# Side-chain swaps in a nanobody against holo-[acyl-carrier-protein] synthase

The target was holo-[acyl-carrier-protein] synthase from *Aliarcobacter butzleri*. The site was a largely helical surface rich in charged side chains.

Target sequence: MIGIDITSTDRIKKMYEKFGDKFYEKFLNPDEIELIKKPETAAGFWAAKEAASKAIGTGIGGSCSFHDIKIKKDALGAPKIKYKKEIRKKFGIKKSHLTITHDAGFAIAVVVNVLKKK

Starting nanobody, 122 residues: QVQLVESGGALVQPGGSLRLSCAASGFPFSDQAMRWYRQAPGKEREWVAGITSYDGITSYEDSVEGRFTISRDDARNTVYLQMNSLKPEDTAVYYCTKRKRGRSLEDLEDYWGQGTQVTVSS

Backbone model:
């Protein structure tokens, strides 16, 4: 399973300027908000969660919300992604891989899911 | 004007429980995500738990997940931290915090309470 998404950093900046932390709360869990030092990081996390939802074929919605997808950073600062347990069971996900890149005012994220053996 | 006042810190034995409270004033509490930080002697402050304003989404630092529970009472402008199965490693000053309002790009610094001491020792 693979998903990709691209997100404008300027759009994220404008939404944060308009709504403040309420905007981050719409798509980020409290520990993820602590990781946001600049808008580029928030754009990356949006793209990552969109990509994760595409990788399982649901998109963001009732079946898989932004809050059902969790992002952490490892000791080296690399982003890691994980679905909540119920989603991993439903789609047979063993583990997930994430990469995020930023360029030219955009964030691009790719998510690859490794499936459990049948 | 913003005030955050922590209480409930005490000396407890390992395996014990405590409930911390944070009384908030000077801002629209129901609109604000709230969080707990702690600082052990000689260490940097570390995030412990957080709760969102709208839907009450919670997150925890890995070492406390399953033992600590953050909650909020918007009618009383209060956030709580229930701490169960306490370990000596949980010894720290615990701070209730909120982000400074993020409506503009000029966000400065977080707001912090004075802290409450939790000591877990035999």
């Amino acid at each position: 399973m693979i998903g990709i998404d691209i997100t404008s950093t300027d759009r994220i900046k404008k939404m944060y300027e308009k709504f403040g932390d309420k905007f981050y709360e719409k798509f980020l869990n409290p520990d993820e908000i602590e990781l946001i030092k600049k808008p580029e990081t928030a754009a990356g996390f949006w793209a990552a969660k969109e990509a994760a939802s595409k990788a399982i074929g649901t998109g963001i919605g009732g079946s898989c919300s932004f809050h059902d997808i969790k992002i952490k950073k490892d000791a080296l600062g690399a982003p890691k992604i994980k679905y909540k347990k119920e989603i991993r069971k439903k789609f047979g996900i063993k583990k997930s891989h994430l990469t995020i890149t930023h360029d030219a005012g955009f964030a691009i994220a790719v998510v690859v899911n490794v499936l459990k053996k049948k | 004007q913003v005030q955050l006042v922590e209480s409930g810190g005490a000396l407890v034995q390992p395996g014990g429980s405590l409930r911390l409270s944070c009384a908030a004033s000077g801002f629209p509490f129901s609109d604000q995500a709230m969080r707990w930080y702690r600082q052990a002697p000689g260490k940097e402050r570390e995030w412990v738990a957080g709760i969102t304003s709208y839907d009450g989404i919670t997150s925890y630092e890995d070492s406390v997940e399953g033992r600590f529970t953050i909650s909020r009472d918007d009618a009383r402008n209060t956030v709580y931290l229930q701490m169960n199965s306490l370990k000596p490693e949980d010894t720290a000053v615990y701070y209730c915090t909120k982000r400074k309002r993020g409506r503009s790009l000029e966000d400065l610094e977080d707001y912090w309470g004075q802290g409450t001491q939790v000591t877990v020792s035999s």

Initially, the binder's CDR2 loop lay against target Glu25, Pro30, Asp31 and His67, its framework formed salt bridges with target Glu34 and Lys72, and its CDR3 loop reached target Tyr16, Asp21 and Ile33. Numbering is sequential along each chain and follows no antibody scheme.

Every structure and effect described here was predicted by computation, and none was measured. Each design was built on and compared with the best so far, called the reference.

## 1. Tyr54Ile + Arg101Asp

Predicted binding by the Tyr54Ile + Arg101Asp design surpassed that of the starting nanobody. In CDR2, Tyr54 had only grazed target Glu25 and Lys26, whereas Ile54 rested against Lys22 and hydrogen-bonded to Glu25 through its backbone. In CDR3, Arg101 had brushed target Phe19 and Gly20. Asp101 made no lasting contact, but binder Arg103 now reached target Glu17, Gly20 and the Lys18 backbone. Either swap could have supplied the gain, and both were carried forward.

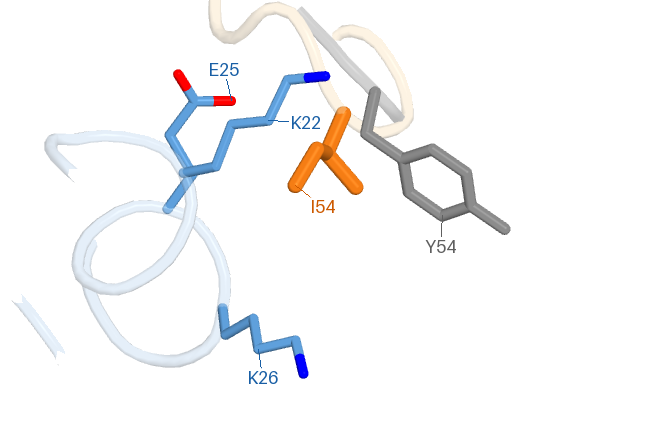
Tyr54Ile, with the old side chain in gray, the new one in orange, and target Lys22, Glu25 and Lys26 in blue. Throughout, dashed lines are the polar contacts of just the one model drawn; only those that persist from model to model count as bonds in the text.

## 2. Ser53Arg

Calculations indicated that Ser53Arg strongly disfavored complex formation. Ser53 in CDR2 had hydrogen-bonded to target Glu25 through both backbone and hydroxyl. Arginine kept the backbone bond, formed a salt bridge with Glu25 and leaned on target Lys22. However, binder Asp31 lost touch with Lys22, and binder Arg99 lost its bond to the target Ile33 backbone. Complementary charge apparently could not compensate for replacing a small, well-placed hydroxyl.

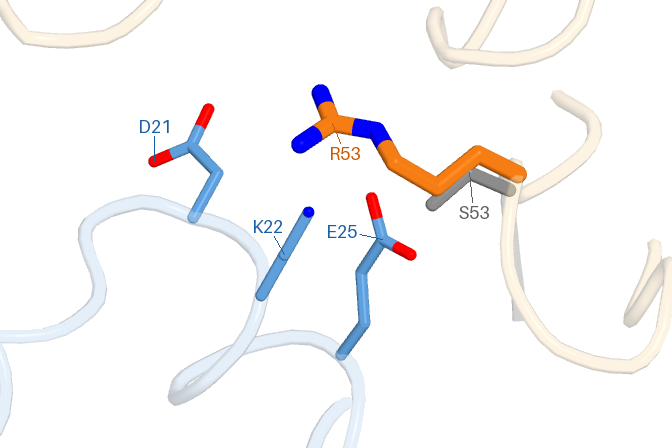
Ser53Arg beside target Asp21, Lys22 and Glu25.

## 3. Ile57Ser + Leu108Asn

The binder bearing Ile57Ser + Leu108Asn was predicted to engage the target far less tightly than the reference. Ile57 in CDR2 had packed against target His67, while the smaller serine merely skimmed Pro30. Neither residue at CDR3 position 108 held a steady contact, and binder Arg103 lost its bond to the target Lys18 backbone. Lost nonpolar packing was a plausible cause, although the two swaps were not separated.

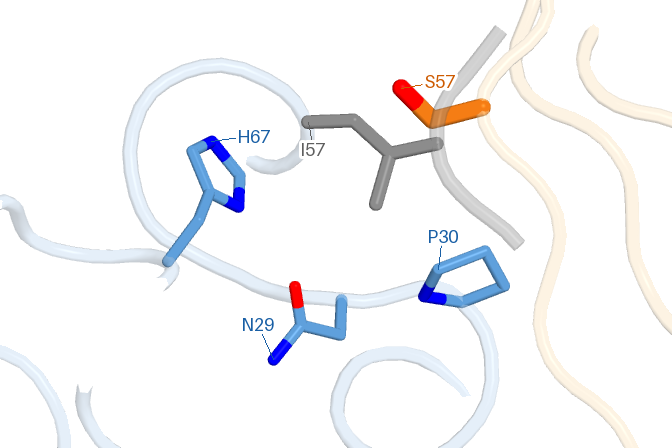
Ile57Ser beside target Asn29, Pro30 and His67.

## 4. Ser53Met

Computed affinity decreased following Ser53Met. Like arginine, methionine lay against target Lys22 and Glu25 and preserved the backbone bond, and the same contacts of binder Asp31 and Arg99 disappeared. Its side chain could not replace the hydroxyl's bond to Glu25. Two long replacements, one charged and one nonpolar, now suggested that this position accommodated bulk poorly.

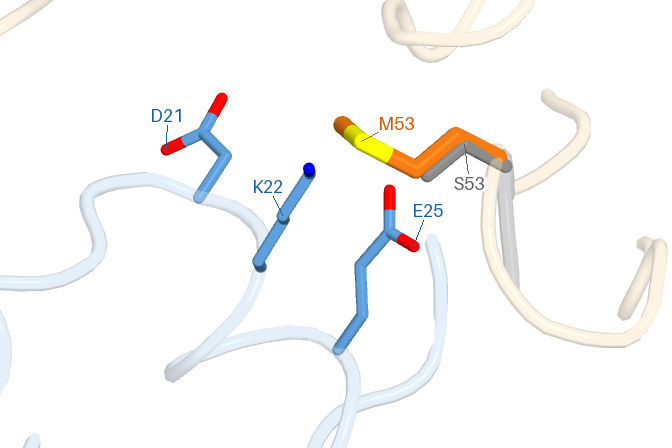
Ser53Met beside target Asp21, Lys22 and Glu25.

## 5. Arg99Asn

Arg99Asn was modelled as highly unfavorable for binding. Arg99 in CDR3 had formed a salt bridge with target Asp21, packed against Asp21 and Ile33, and bonded to the Ile33 backbone. Short, neutral asparagine would be unlikely to do all of this. The variant could not be placed reliably on the target, so that explanation rested on the old contacts alone.

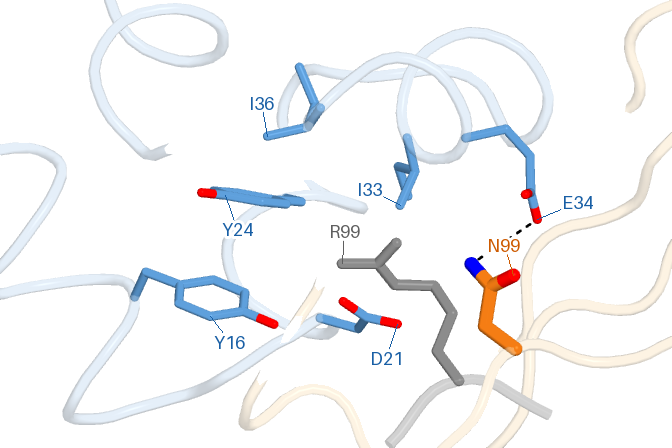
Arg99Asn among target residues including Tyr16, Asp21 and Ile33.

## 6. Ser59Arg

With Ser59Arg, binding was expected to be much poorer. Ser59 in CDR2 had nestled against target Pro30 and Asp31 and hydrogen-bonded to the latter. Arginine retained the packing and bonded instead to target Asn29 and the His67 backbone, while binder Arg103 lost its bond to target Lys18. The new partners seemed a poor exchange for serine's compact fit at the aspartate.

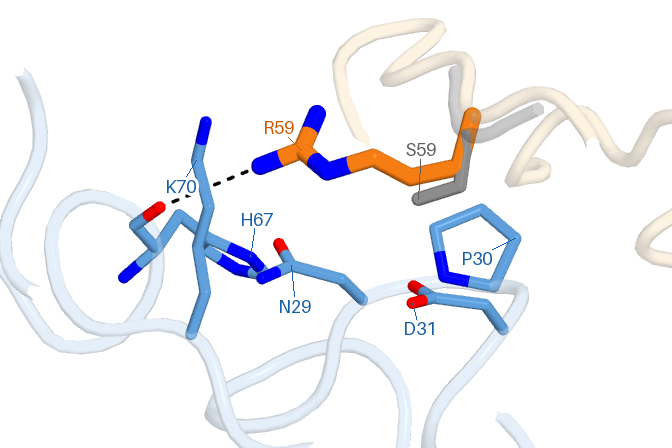
Ser59Arg beside target Asn29, Pro30, Asp31, His67 and Lys70.

## 7. Thr52Asn + Ser59Tyr

Predicted binding by the Thr52Asn + Ser59Tyr design trailed far behind that of the reference. Both original CDR2 residues had touched target Pro30, with Thr52 also meeting target Glu25 and Ser59 bonding to target Asp31. No dependable arrangement of the new complex emerged. Crowding around the proline was possible, but neither swap could be singled out.

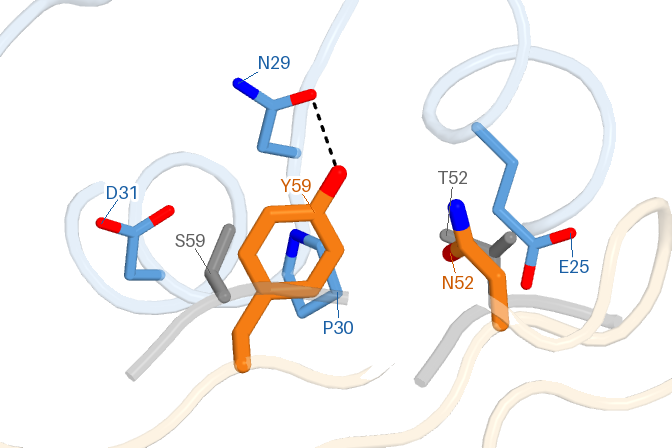
Thr52Asn + Ser59Tyr beside target Glu25, Asn29, Pro30 and Asp31.

## 8. Ile54Val + Ile57Trp

Calculations indicated that Ile54Val + Ile57Trp greatly disfavored complex formation. Val54 still touched target Lys22 but lacked the backbone bond to Glu25. Trp57 maintained the packing against target His67 and added a hydrogen bond to it. These modest contact changes did not explain so large a decline or show which swap was responsible.

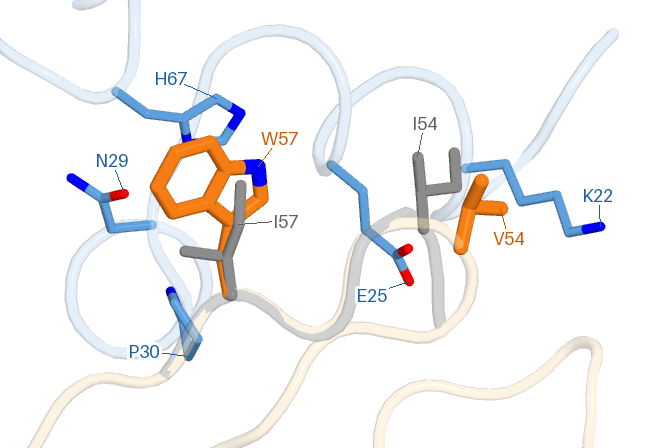
Ile54Val + Ile57Trp among target residues including Lys22, Glu25 and His67.

## 9. Ser59Tyr + Arg103Lys

The binder bearing Ser59Tyr + Arg103Lys was predicted to hold the target much less tightly than the reference. Tyrosine replaced the serine bonded to target Asp31, and lysine replaced an arginine that had spanned target Glu17 to Gly20. The modelled complex was too uncertain to reveal new contacts. Every design enlarging position 59 had fared badly, suggesting a size limit, though Lys103 might also have contributed.

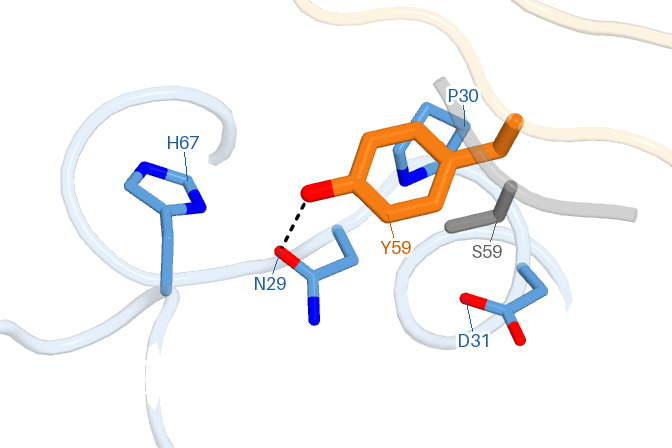
Ser59Tyr beside target Asn29, Pro30, Asp31 and His67.

## 10. Gly102Ser

Computed affinity increased following Gly102Ser, which entered the reference. Gly102 in CDR3 had scarcely reached target Tyr16. Ser102 packed against target Asp21 and used its backbone to bond to Tyr16 and the Asp21 backbone.

Nearby, binder Arg103 gained a bond to the target Glu17 backbone, while Ser104 bonded to target Tyr16 and Leu105 packed against it. In exchange, binder Arg35 lost packing on target Glu34, and Arg99 lost its packing on target Asp21 and its bond to Ile33. Because the new bonds at position 102 used the main chain, serine may have helped by restricting a flexible loop to a suitable shape.

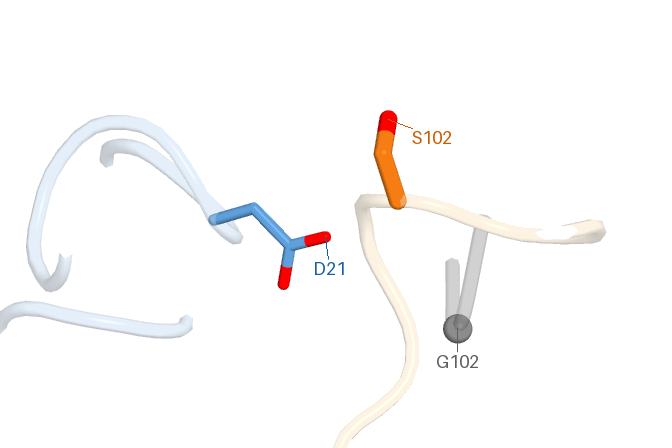
Gly102Ser beside target Asp21, with the old binder laid onto the new pose.

## 11. Asp110Leu

Asp110Leu was modelled as favorable for binding and was carried forward. Neither side chain at this CDR3 position made a persistent target contact, although binder Arg35 regained its packing against target Glu34. Removing a negative charge might have altered the loop's shape or electrostatics, but direct contacts did not account for the gain.

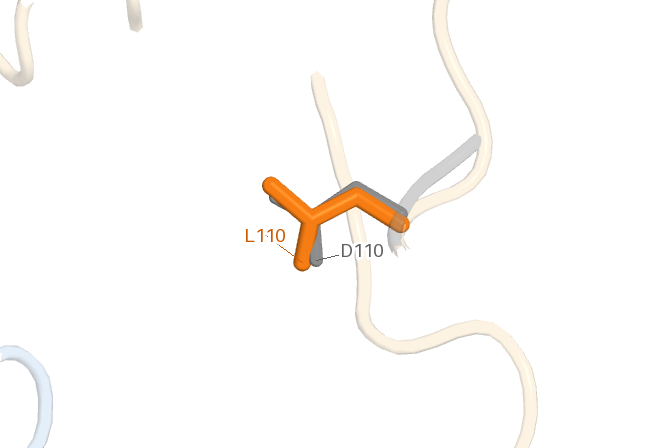
Asp110Leu, with no target residue close enough to be drawn.

## 12. Leu105Trp + Leu108Asn

With Leu105Trp + Leu108Asn, binding was expected to be far poorer. Leu105 in CDR3 had rested on target Tyr16 and Pro39. Tryptophan extended this to Ile12, Lys13, Tyr24 and Lys38 and bonded to the Lys13 backbone. Leu108, which by now packed against target Lys37, became an asparagine that only grazed Ile36 and Lys37. Binder Arg103 and Ser104 also lost their respective bonds to target Glu17 and Tyr16. A broader footprint at one position thus did not ensure a better design.

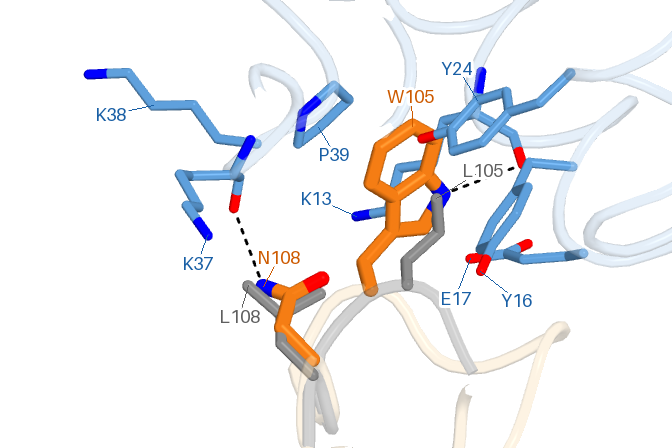
Leu105Trp + Leu108Asn among target residues including Lys13, Tyr16, Lys37 and Pro39.

## 13. Thr52Asn

Predicted binding by the Thr52Asn design fell far short of that of the reference. Asparagine retained threonine's contacts with target Glu25 and Pro30 and added a bond to the Leu28 backbone. Elsewhere, CDR3 gained some packing, but binder Ile54 left target Lys26 and Ser104 lost its bond to target Tyr16. Threonine's branched shape may have seated the binder in a way that asparagine could not reproduce.

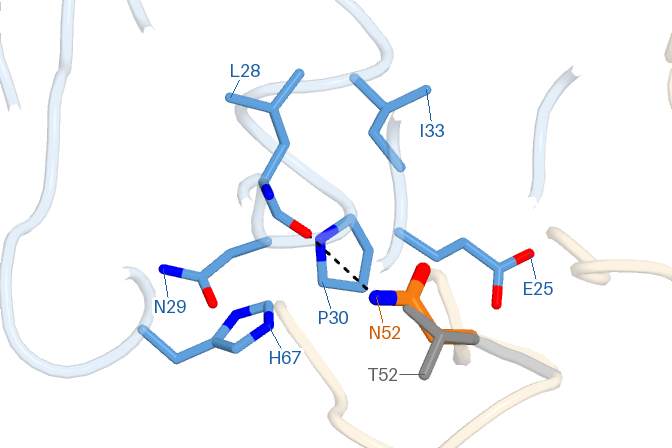
Thr52Asn among target residues including Glu25, Leu28 and Pro30.

## 14. Leu105Trp

Calculations indicated that Leu105Trp alone was roughly neutral toward complex formation, so the reference kept leucine. Tryptophan preserved the contacts with target Tyr16 and Pro39 and added Lys13, without evident benefit. This implicated Leu108Asn in the decline of design 12, at least alongside Trp105. Leucine probably suited the hydrocarbon stem of target Lys37 better than a polar amide did.

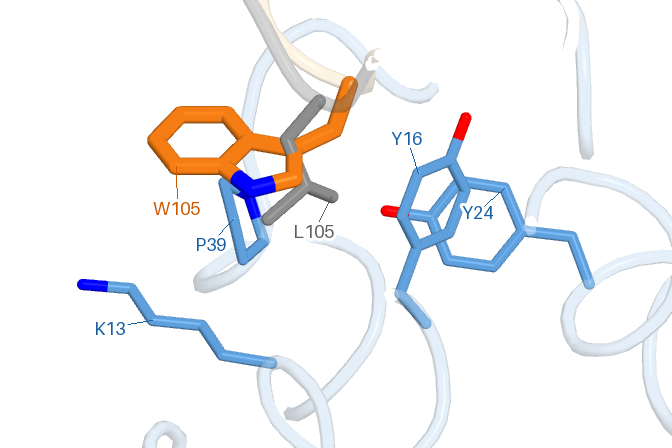
Leu105Trp beside target Lys13, Tyr16, Tyr24 and Pro39.

## 15. Ser104Val

The binder bearing Ser104Val was predicted to engage the target less tightly than the reference. The backbone of Ser104 had bonded to target Tyr16, whereas valine made only glancing contact. Branching close to the main chain may have disturbed the local CDR3 shape. Gains elsewhere, including a bond from binder Arg99 to the same tyrosine, did not compensate.

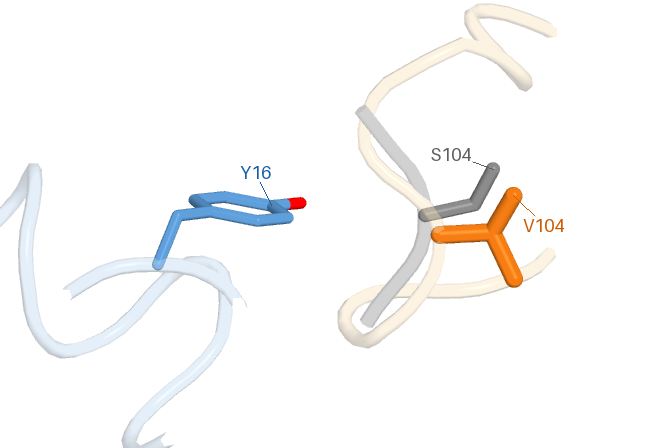
Ser104Val beside target Tyr16.

## 16. Ile54Asp

Computed affinity was approximately maintained following Ile54Asp, which was not adopted. Ile54 had lain against target Lys22 and Lys26, with a backbone bond to Glu25. Aspartate kept only the Lys22 packing but added a salt bridge to that residue. Lysine offers both a nonpolar stem and a charged tip, and here the charge pairing apparently offset the lost contacts.

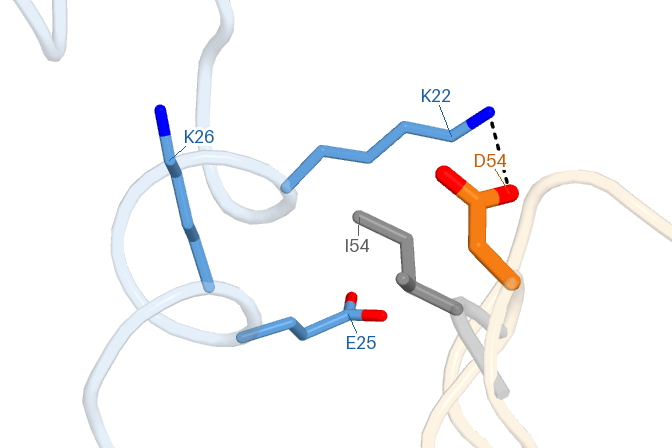
Ile54Asp beside target Lys22, Glu25 and Lys26.

## 17. Ser53Asn

Ser53Asn was modelled as strongly unfavorable for binding. The backbone bond to target Glu25 survived, but the side-chain bond vanished, and binder Arg103 lost its packing against target Gly20. Even a modestly larger polar residue failed to substitute, suggesting that serine's size and hydroxyl placement both mattered.

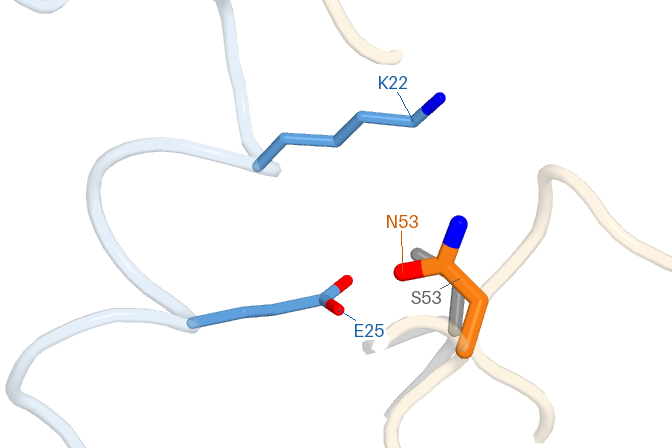
Ser53Asn beside target Lys22 and Glu25.

## What the predictions favored

The best overall was design 11, carrying Tyr54Ile + Arg101Asp + Gly102Ser + Asp110Leu. Its predicted binding was far better than that of the start, and its interface was modelled with confidence.

Final sequence: QVQLVESGGALVQPGGSLRLSCAASGFPFSDQAMRWYRQAPGKEREWVAGITSIDGITSYEDSVEGRFTISRDDARNTVYLQMNSLKPEDTAVYYCTKRKDSRSLEDLELYWGQGTQVTVSS

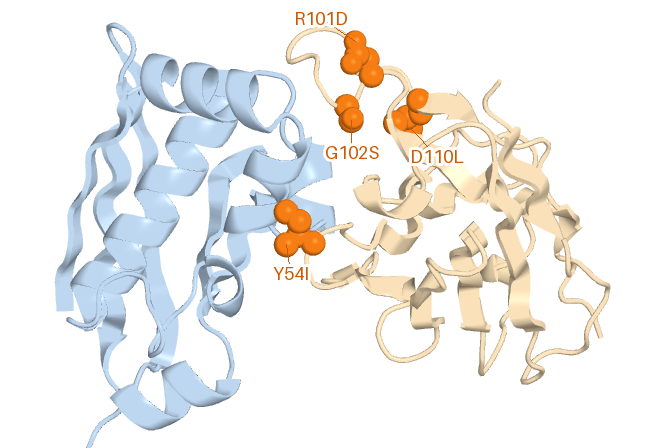
The final complex, with the target in pale blue, the binder in pale orange, and side chains differing from the start as orange spheres.

In CDR2, the predictions favored compact hydroxyl-bearing residues: Thr52 against target Glu25 and Pro30, Ser53 bonded to target Glu25, and Ser59 bonded to target Asp31. Position 54 accepted isoleucine or aspartate beside target Lys22. Ile57 covered target His67, although its replacements were tried only in pairs. Framework Arg35, Tyr37 and Trp47 met target Glu34, and binder Asp31 and Asp62 paired with target Lys22 and Lys72, but none of these was varied.

In CDR3, the favored arrangement had Arg99 paired with target Asp21, Arg103 along the target backbone, and serines at 102 and 104 presenting their main chains to target Tyr16. Position 105 accepted leucine or tryptophan, and leucine was preferred at 108 and 110. The predictions argued against enlarging Ser53 or Ser59, putting valine at 104, or placing asparagine at 52, 99 or 108, even where a swap offered an extra hydrogen bond or salt bridge.